The target is a DUF2507 domain-containing protein from Bacillaceae, and the sequence shown may be just one domain of it. Its binding site centers on a helix, flanked by an acidic loop, a strand and the C-terminal tail.

Target sequence: MAKKKQWIDTIEELNMEVSAYSNHLLRHVLLPELLGEDEESILYWAGKSVARKLKTEQLDDLSLFFEKANWGTLSLLKEKRTEKHYELVAPLMIHERPVTLECGFLAQWTEQQTQYVTEATYEVKKKKPLTCRIIVRWDNSDPIYKD

The starting design, a 92-residue helical minibinder: NRKVIKRLLRNIMILFLFGGAPEEAREVMRKIENGEVDEEGLRSALRMFVSLNPDDADQFLEHMKRIVRESGGSDELLEIIDEVEREFEESQ

Structure prediction before any mutation:
């Protein structure tokens, strides 16, 4: 599977690993405390921001990005004219924590590919390991604004 | 309604930070700190966000409406958001 992932290549240049405990502290302890009661909805917007800041429209291997980000294993289940269905298996998501960060990322990435305003939602399929179906939808009548 | 407006302003501030607009986020923070947690402060922040983020405007405004509904906010707050939406649509 293609090796051309410019920002992933930059991460690989760091040649470092972090512990699952480090991920737990940031994702499951600190971030919820900082974001408070609106964490689920705010994380969606944070995911859109990640997709924009990392210039992920150049990304050839979305699944590899998910693995490197510790978001889990992403698989495309279905592709339809105006929607895509993914399965996300996320073993590091303890206690059914929201995956709206991943949804927002996928929505923005897909919006950049299709040039239509895109939204993503998810539903939980299994709890151990956390397994979600993420549904990414756009509407061909709703193009993004051009400056 | 002051509590709901503050929640909305906090969300807008955080969204500006994620969008790489720290000066705009600081402007919203100053409104909260200076007690400008009112309808005009909300309108100003909403207008600023949609002006700078037109591709996100519809989803952003729907997100704001969801917060109002979940918080038991008044119809007046929903109308403010609708007003900003109409203004944005006319400006395209």
């Amino acid at each position: 599977m293609a090796k051309k992932k410019q920002w992933i290549d930059t991460i690989e240049e760091l040649n470092m690993e972090v512990s699952a405990y480090s991920n737990h502290l940031l994702r499951h302890v600190l971030l919820p405390e900082l974001l408070g009661e609106d964490e689920e909805s705010i994380l969606y917007w944070a995911g859109k921001s990640v997709a924009r800041k990392l210039k992920t429209e150049q990304l050839d291997d979305l699944s590899l990005f998910f693995e490197k980000a510790n978001w889990g294993t992403l698989s495309l289940l279905k592709e339809k004219r105006t929607e895509k269905h993914y399965e996300l298996v996320a073993p590091l998501m303890i206690h059914e924590r929201p995956v709206t960060l991943e949804c927002g990322f996928l929505a923005q990435w897909t919006e950049q590919q299709t040039q239509y305003v895109t939204e993503a939602t998810y539903e939980v399929k299994k709890k151990k390991p956390l397994t979600c179906r993420i549904i990414v939808r756009w509407d061909n009548s709703d193009p993004i604004y051009k400056d | 309604n002051r509590k709901v407006i503050k929640r909305l302003l906090r969300n807008i501030m955080i969204l500006f930070l994620f969008g790489g607009a720290p000066e705009e986020a600081r402007e919203v923070m100053r409104k909260i700190e200076n007690g400008e947690v009112d309808e005009e402060g909300l309108r100003s922040a909403l207008r600023m966000f949609v002006s700078l983020n037109p591709d996100d405007a519809d989803q952003f405004l729907e997100h704001m409406k969801r917060i109002v509904r979940e918080s038991g906010g008044s119809d007046e707050l929903l109308e403010i958001i609708d007003e900003v939406e109409r203004e944005f649509e006319e400006s395209q």

Every structure and binding outcome here is a computed prediction, however plausible it looks, and none is a measurement.

The binder approaches mainly with helices 1 and 4, which meet around the target's Trp45. Each candidate makes substitutions in the running best, initially the starting design, and is compared with it. Substitutions always refer to the binder.

## Candidate 1

What happens to affinity when L15V, F18E, D56N and Q92S are introduced? Predicted affinity falls sharply.

The variant cannot be placed reliably on the target, so only the old contacts offer clues. The binder's Leu15 and Phe18 cover the target's Trp45, Ile42 and Ala46, and its Asp56 forms salt bridges with the target's Lys48 and Arg52. Putting a charge on that nonpolar patch while neutralizing Asp56 could be costly. Ser92 also replaces a contact with the target's Tyr145.

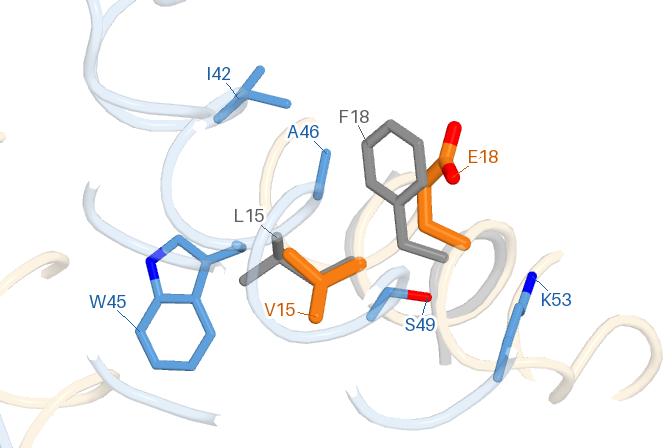
F18E and L15V, laid onto the earlier pose near target Ile42, Trp45 and Ala46, with old side chains gray, new ones orange and target residues blue. Each close-up shows one of several predicted models, with close polar atoms joined by dashes; only those that persist from model to model count as bonds in the text.

## Candidate 2

After N11H and D56S, how well does the binder bind? Probably less well than before.

Again the pose is uncertain. The binder's Asn11, in helix 1, hydrogen-bonds to the target's Asp38, and serine cannot reproduce the salt bridges of Asp56 in helix 4. Either substitution may be responsible.

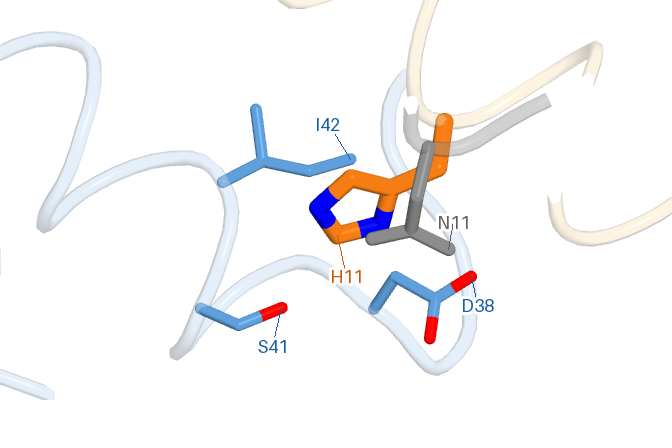
N11H beside target Asp38, Ser41 and Ile42.

## Candidate 3

Could L15Y and H63Q weaken the interaction? Unlikely; they are predicted to strengthen it.

The binder's Tyr15 lies against the target's Trp45, as leucine did. In helix 4, His63 touched the target's Ser41, whereas Gln63 rests on Trp45 and hydrogen-bonds to it. A flexible amide may suit this ring, which offers both a flat face and an NH group, though the pair shares the credit. Both substitutions are carried forward.

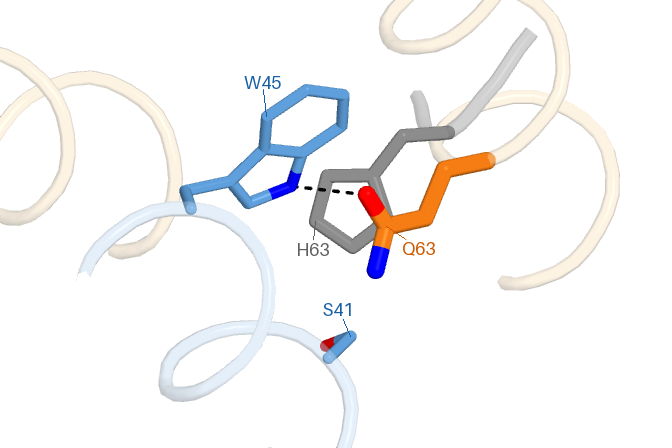
H63Q with target Ser41 and Trp45.

## Candidate 4

Is there any binding benefit from I14F and D56L? None; together they are a predicted liability.

The binder's Phe14 extends helix 1's reach from the target's Ile42 to Leu34 and Leu35. Leu56 still touches the target's Trp45 and Arg52 but cannot form salt bridges. Although the binder's Asp55 picks up Arg52, the added nonpolar contact apparently fails to repay the lost charge pairing.

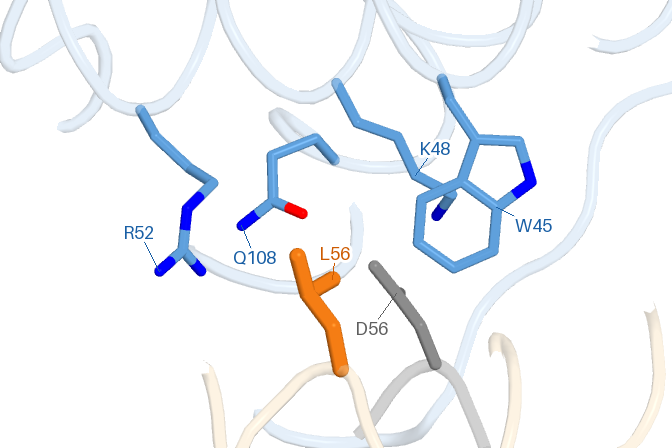
D56L among target Trp45, Lys48 and Arg52.

## Candidate 5

What outcome is expected from F18L and D55N? Binding is likely much improved.

In helix 1, Leu18 trades phenylalanine's contact with the target's Ile42 for Trp45, keeping Ala46 and a backbone hydrogen bond to Ser49. In helix 4, Asn55 preserves the contacts with the target's Ile144 and Tyr145 while removing a negative charge near its Glu111. Better fit and less repulsion may both contribute, even though the binder's Gln63 loses hold of Trp45 in this model. This becomes the running best.

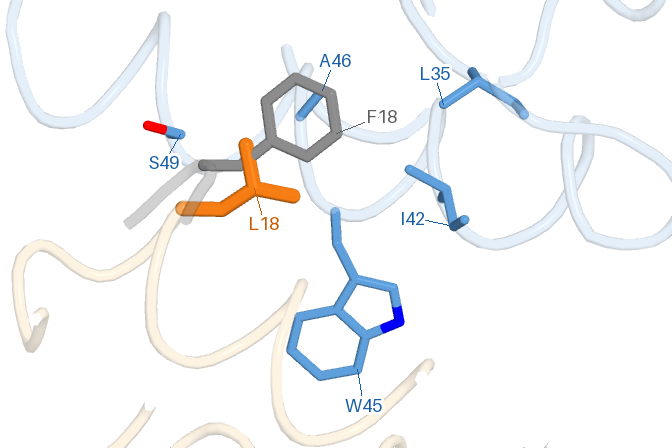
F18L with target Ile42, Trp45, Ala46 and Ser49.

## Candidate 6

Where does the variant with R7H, F49T, D58E and Q59M land relative to the running best? Far below it, by prediction.

The binder's His7 replaces salt bridges to the target's Glu37 and Asp38 with hydrogen bonds. Met59 gives up hydrogen bonds to the target's Tyr44, Lys48 and Thr118, and Glu58 sits near the target's Glu119 as well as Asp142. Thr49 loses a marginal contact, and the binder's Asp56 parts from the target's Arg52. Poorer charge matching is a plausible cause.

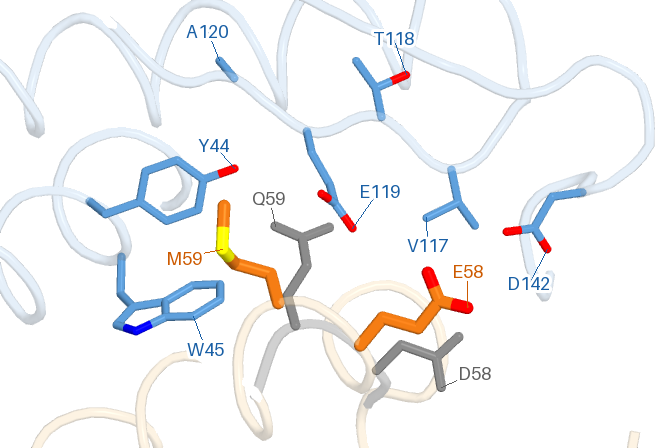
Q59M and D58E near target Tyr44, Trp45, Glu119 and Asp142.

## Candidate 7

What do M64F and S74D do to affinity? Computed affinity drops steeply.

Neither position, in helix 4 and the following loop, touches the target consistently before or after. A few contacts shift elsewhere, but they do not explain so large a loss. The binder's own fold may be disturbed.

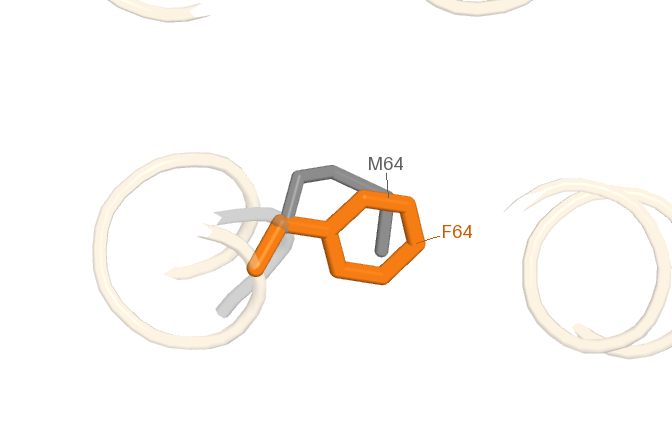
M64F, with no target residue close enough to draw.

## Candidate 8

With I12T, Y15I, L17K and E62R, how well does the binder bind? Probably better than before.

The binder's Arg62, in helix 4, forms a salt bridge with the target's Glu119, where glutamate had no lasting contact. Ile15 stays against the target's Trp45, while Thr12 and Lys17 make no regular contact. The new charge pair is the most visible explanation, although it is not tested alone. All four substitutions are kept.

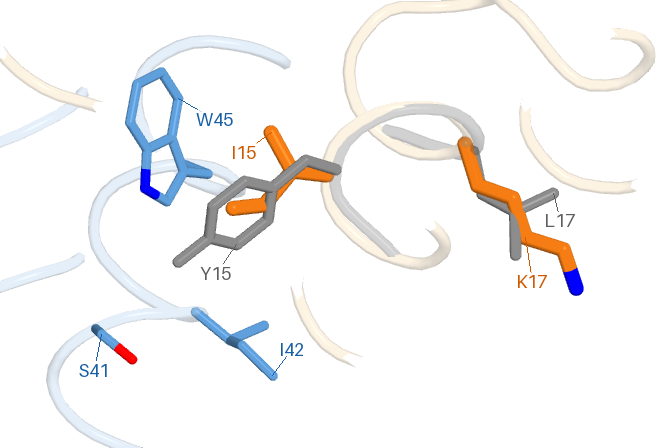
Y15I and L17K near target Ser41, Ile42 and Trp45.

## Candidate 9

Could K3E and E39L weaken binding? Unlikely; it should stay similar in the prediction.

These positions, in helices 1 and 3, stay clear of the target, which probably explains why their charges matter little. The running best is unchanged.

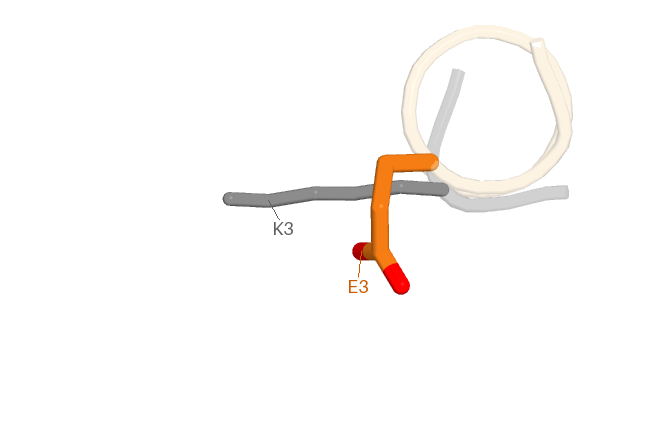
K3E, with no target residue in range.

## Candidate 10

Does binding gain anything from N11T, D56E, F60Y and Q63S? No, it is predicted to suffer.

The shorter Thr11 and Ser63 only graze the target, losing hydrogen bonds to its Asp38 and Trp45. The binder's Glu56 keeps the charge but misses the target's Lys48 and Arg52, while Tyr60 retains the Trp45 contact. The pattern suggests that reach and geometry matter alongside polarity.

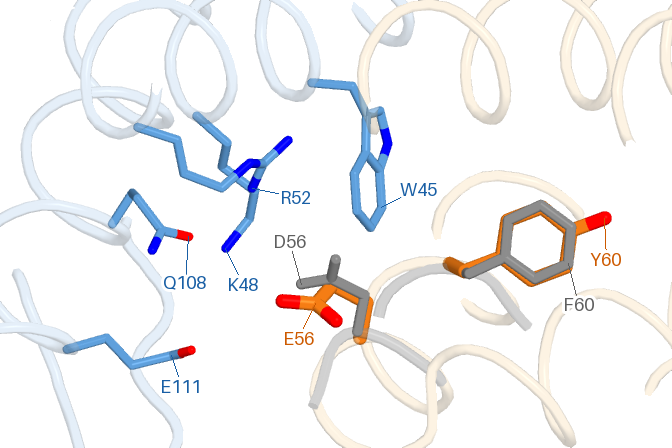
D56E and F60Y around target Trp45, Lys48 and Arg52.

## Candidate 11

How are F88I and Q92W expected to compare with the running best? Binding is likely comparable.

Near the binder's C-terminus, Ile88 loses contact with the target's Tyr145, and Trp92 touches that residue without glutamine's hydrogen bond. This edge seems forgiving, though a new salt bridge from the binder's Arg10 to the target's Asp38 may compensate. Neither substitution is kept.

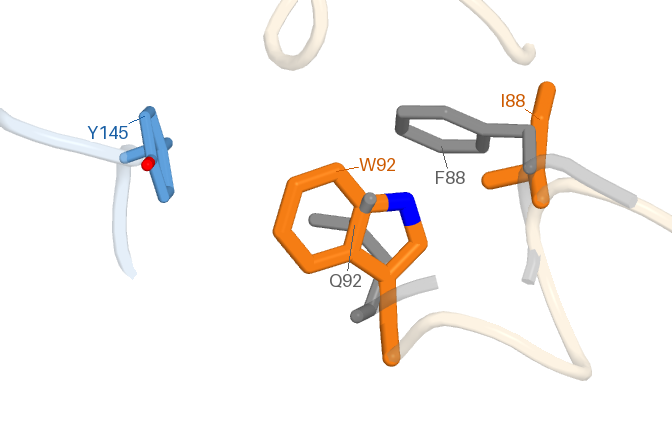
Q92W and F88I beside target Tyr145.

## Candidate 12

Where do M29E and G41A leave the design? On par with the running best in predicted binding.

These positions in helices 2 and 3 make no sustained contact with the target in either form, and the substitutions are not adopted.

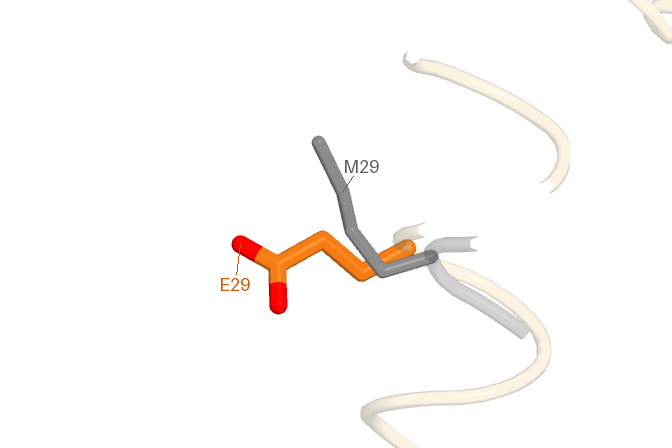
M29E, with no target residue nearby to draw.

## Candidate 13

How does affinity respond to G19M, K31Y, Q59V and M64A? Modelled affinity holds steady.

The binder's Val59 loses hydrogen bonds to the target's Tyr44 and Thr118 but still lies against Tyr44, Trp45 and Glu119. Met19 adds contact with the target's Trp45 and Arg52, perhaps offsetting the loss, while Tyr31 and Ala64 stay off the interface. Glutamine at 59 thus appears replaceable in this combination. The running best stands.

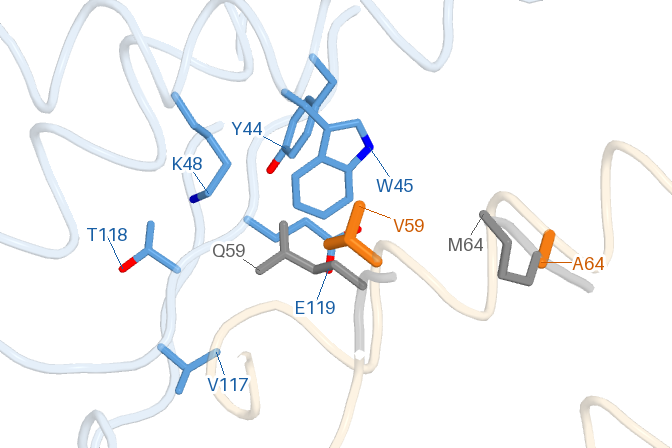
Q59V and M64A, with target Tyr44, Trp45, Thr118 and Glu119.

## Candidate 14

After N55M and D56F, how does the binder fare? It probably binds far less well.

The binder's Met55 lets go of the target's Ile144 and Tyr145, including the backbone hydrogen bond, and merely brushes Val117. Phe56 touches the target's Trp45 but cannot form the salt bridges to Lys48 and Arg52. This end of helix 4 seems to need short polar side chains more than nonpolar bulk.

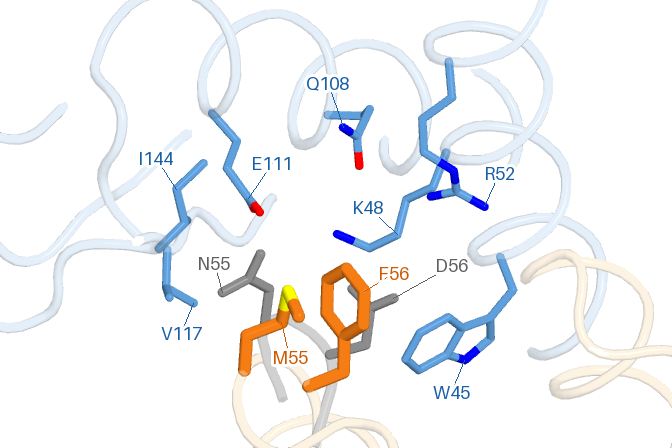
D56F and N55M near target Trp45, Lys48, Arg52, Val117 and Ile144.

## Candidate 15

Might R62K and Q63R loosen the interaction? Probably not; predicted binding is about the same.

The binder's Lys62 maintains the salt bridge to the target's Glu119, suggesting that either positive side chain serves. Arg63 also pairs with Glu119 and lies against the target's Tyr44 and Trp45, but gives up the Trp45 hydrogen bond. The exchange looks even and is not carried forward.

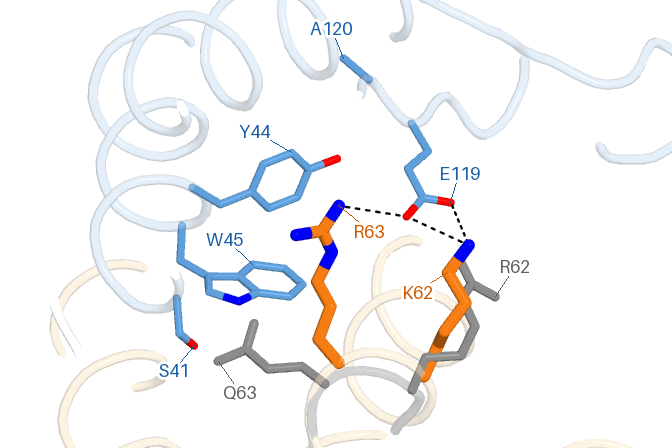
Q63R and R62K with target Tyr44, Trp45 and Glu119.

## Candidate 16

Is there a benefit from N11Q, I15E, P54A and Q63I? None; the set is predicted to be a severe liability.

No dependable pose emerges. The binder's Glu15 puts a charge where isoleucine met the target's Trp45, and Ile63 cannot hydrogen-bond to that ring. The other substitutions alter residues that met the target's Asp38 and Tyr145, so the cause remains unresolved.

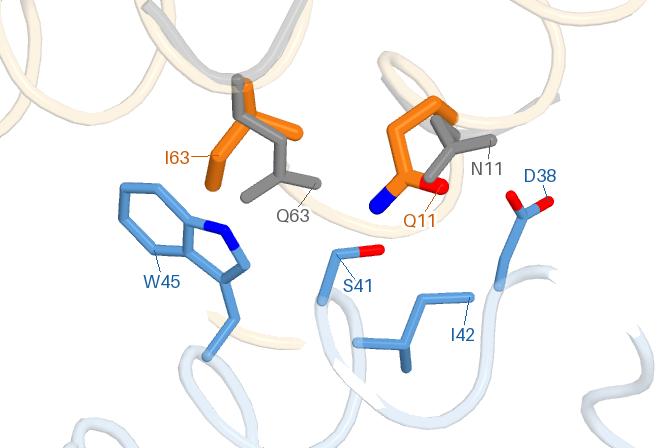
N11Q and Q63I, laid onto the earlier pose near target Asp38, Ser41, Ile42 and Trp45.

## Candidate 17

What is the expected outcome of R7L, I15V, F60L and F88P? Binding is likely greatly impaired.

The binder's Leu7 forfeits the salt bridges to the target's Glu37 and Asp38. Val15 and Leu60 still touch the target's Trp45 but, being smaller, may cover it less well. Pro88 loses the target's Tyr145 and could distort helix 5.

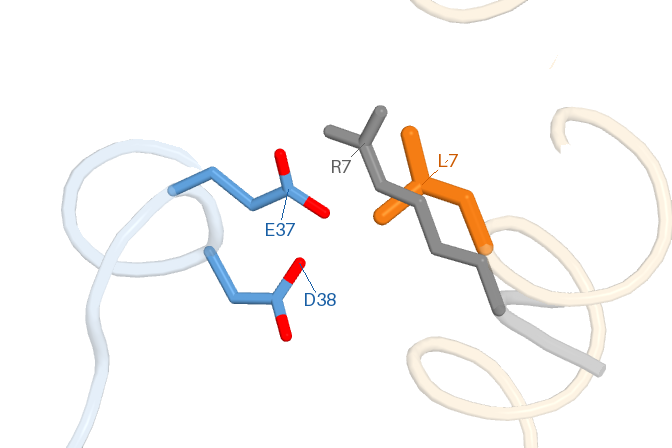
R7L facing target Glu37 and Asp38.

## Candidate 18

Where does the variant with E39L, M48I, K65R and D75E fall? About level with the running best, by prediction.

None of these positions in helices 3 to 5 engages the target consistently, and the mostly conservative substitutions appear tolerated. They are not kept.

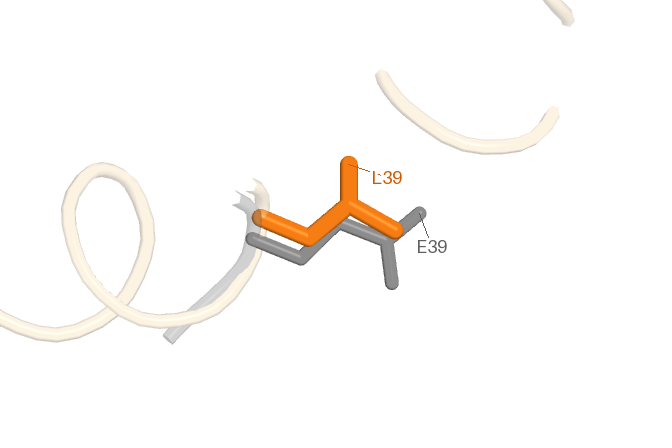
E39L, with no target residue close enough to show.

## Candidate 19

What happens to affinity with N11H, I15M, D56E and Q92M? Predicted affinity falls.

The binder's His11 hydrogen-bonds to the target's Ser41 instead of Asp38. Met15 keeps the target's Trp45, and Met92 touches its Tyr145 without a hydrogen bond. This time Glu56 does pair with the target's Lys48 and Arg52, so those salt bridges alone do not secure the outcome. The contacts reveal no clear culprit.

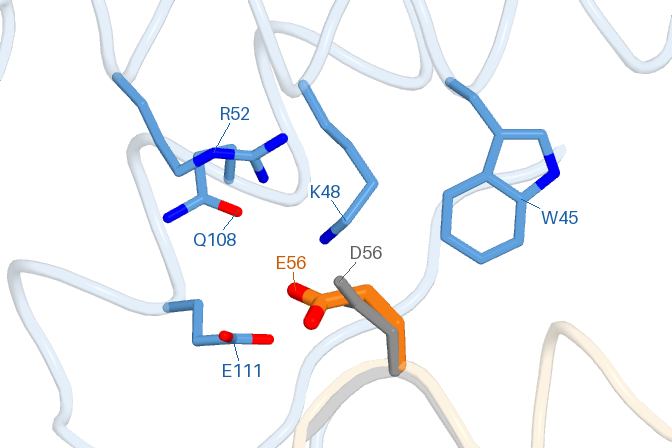
D56E with target Trp45, Lys48, Arg52 and Glu111.

## What this target wants

The overall best is candidate 8, carrying I12T, L15I, L17K, F18L, D55N, E62R and H63Q. It is predicted to bind far better than the start, with a confidently modelled interface.

Final sequence: NRKVIKRLLRNTMIIFKLGGAPEEAREVMRKIENGEVDEEGLRSALRMFVSLNPNDADQFLRQMKRIVRESGGSDELLEIIDEVEREFEESQ

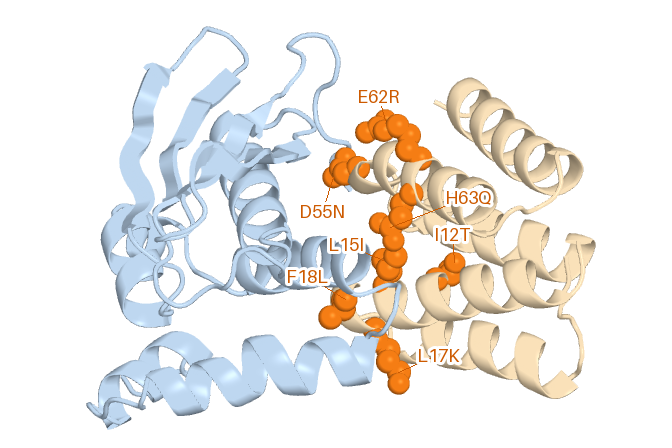
The final complex, with the target pale blue, the binder pale orange and side chains that differ from the start as orange spheres.

The predictions favor a nonpolar center around the target's Ile42, Trp45 and Ala46, supplied by the binder's Ile14, Ile15, Leu18 and Phe60. The binder's Gln59 and Gln63 border it with side chains that can both pack and hydrogen-bond, though valine and arginine, respectively, are tolerated in combination with other substitutions.

Around that center, they favor matched charges: binder Arg7 for target Glu37 and Asp38, binder Asp56 for target Lys48 and Arg52, and arginine or lysine at binder position 62 for target Glu119. Short, neutral amides suit the binder's Asn11, facing the target's Asp38, and Asn55, beside the target's tail and near its Glu111.

The predictions disfavor acids at binder positions 15 and 18, nonpolar bulk at 55 and 56, and any tested replacement of Arg7, Asn11 or Asp56. These are inferences, since no substitution is tested alone. The binder's C-terminal contacts and many distant positions look more permissive, but the M64F and S74D pair shows that distance from the target does not guarantee a harmless change.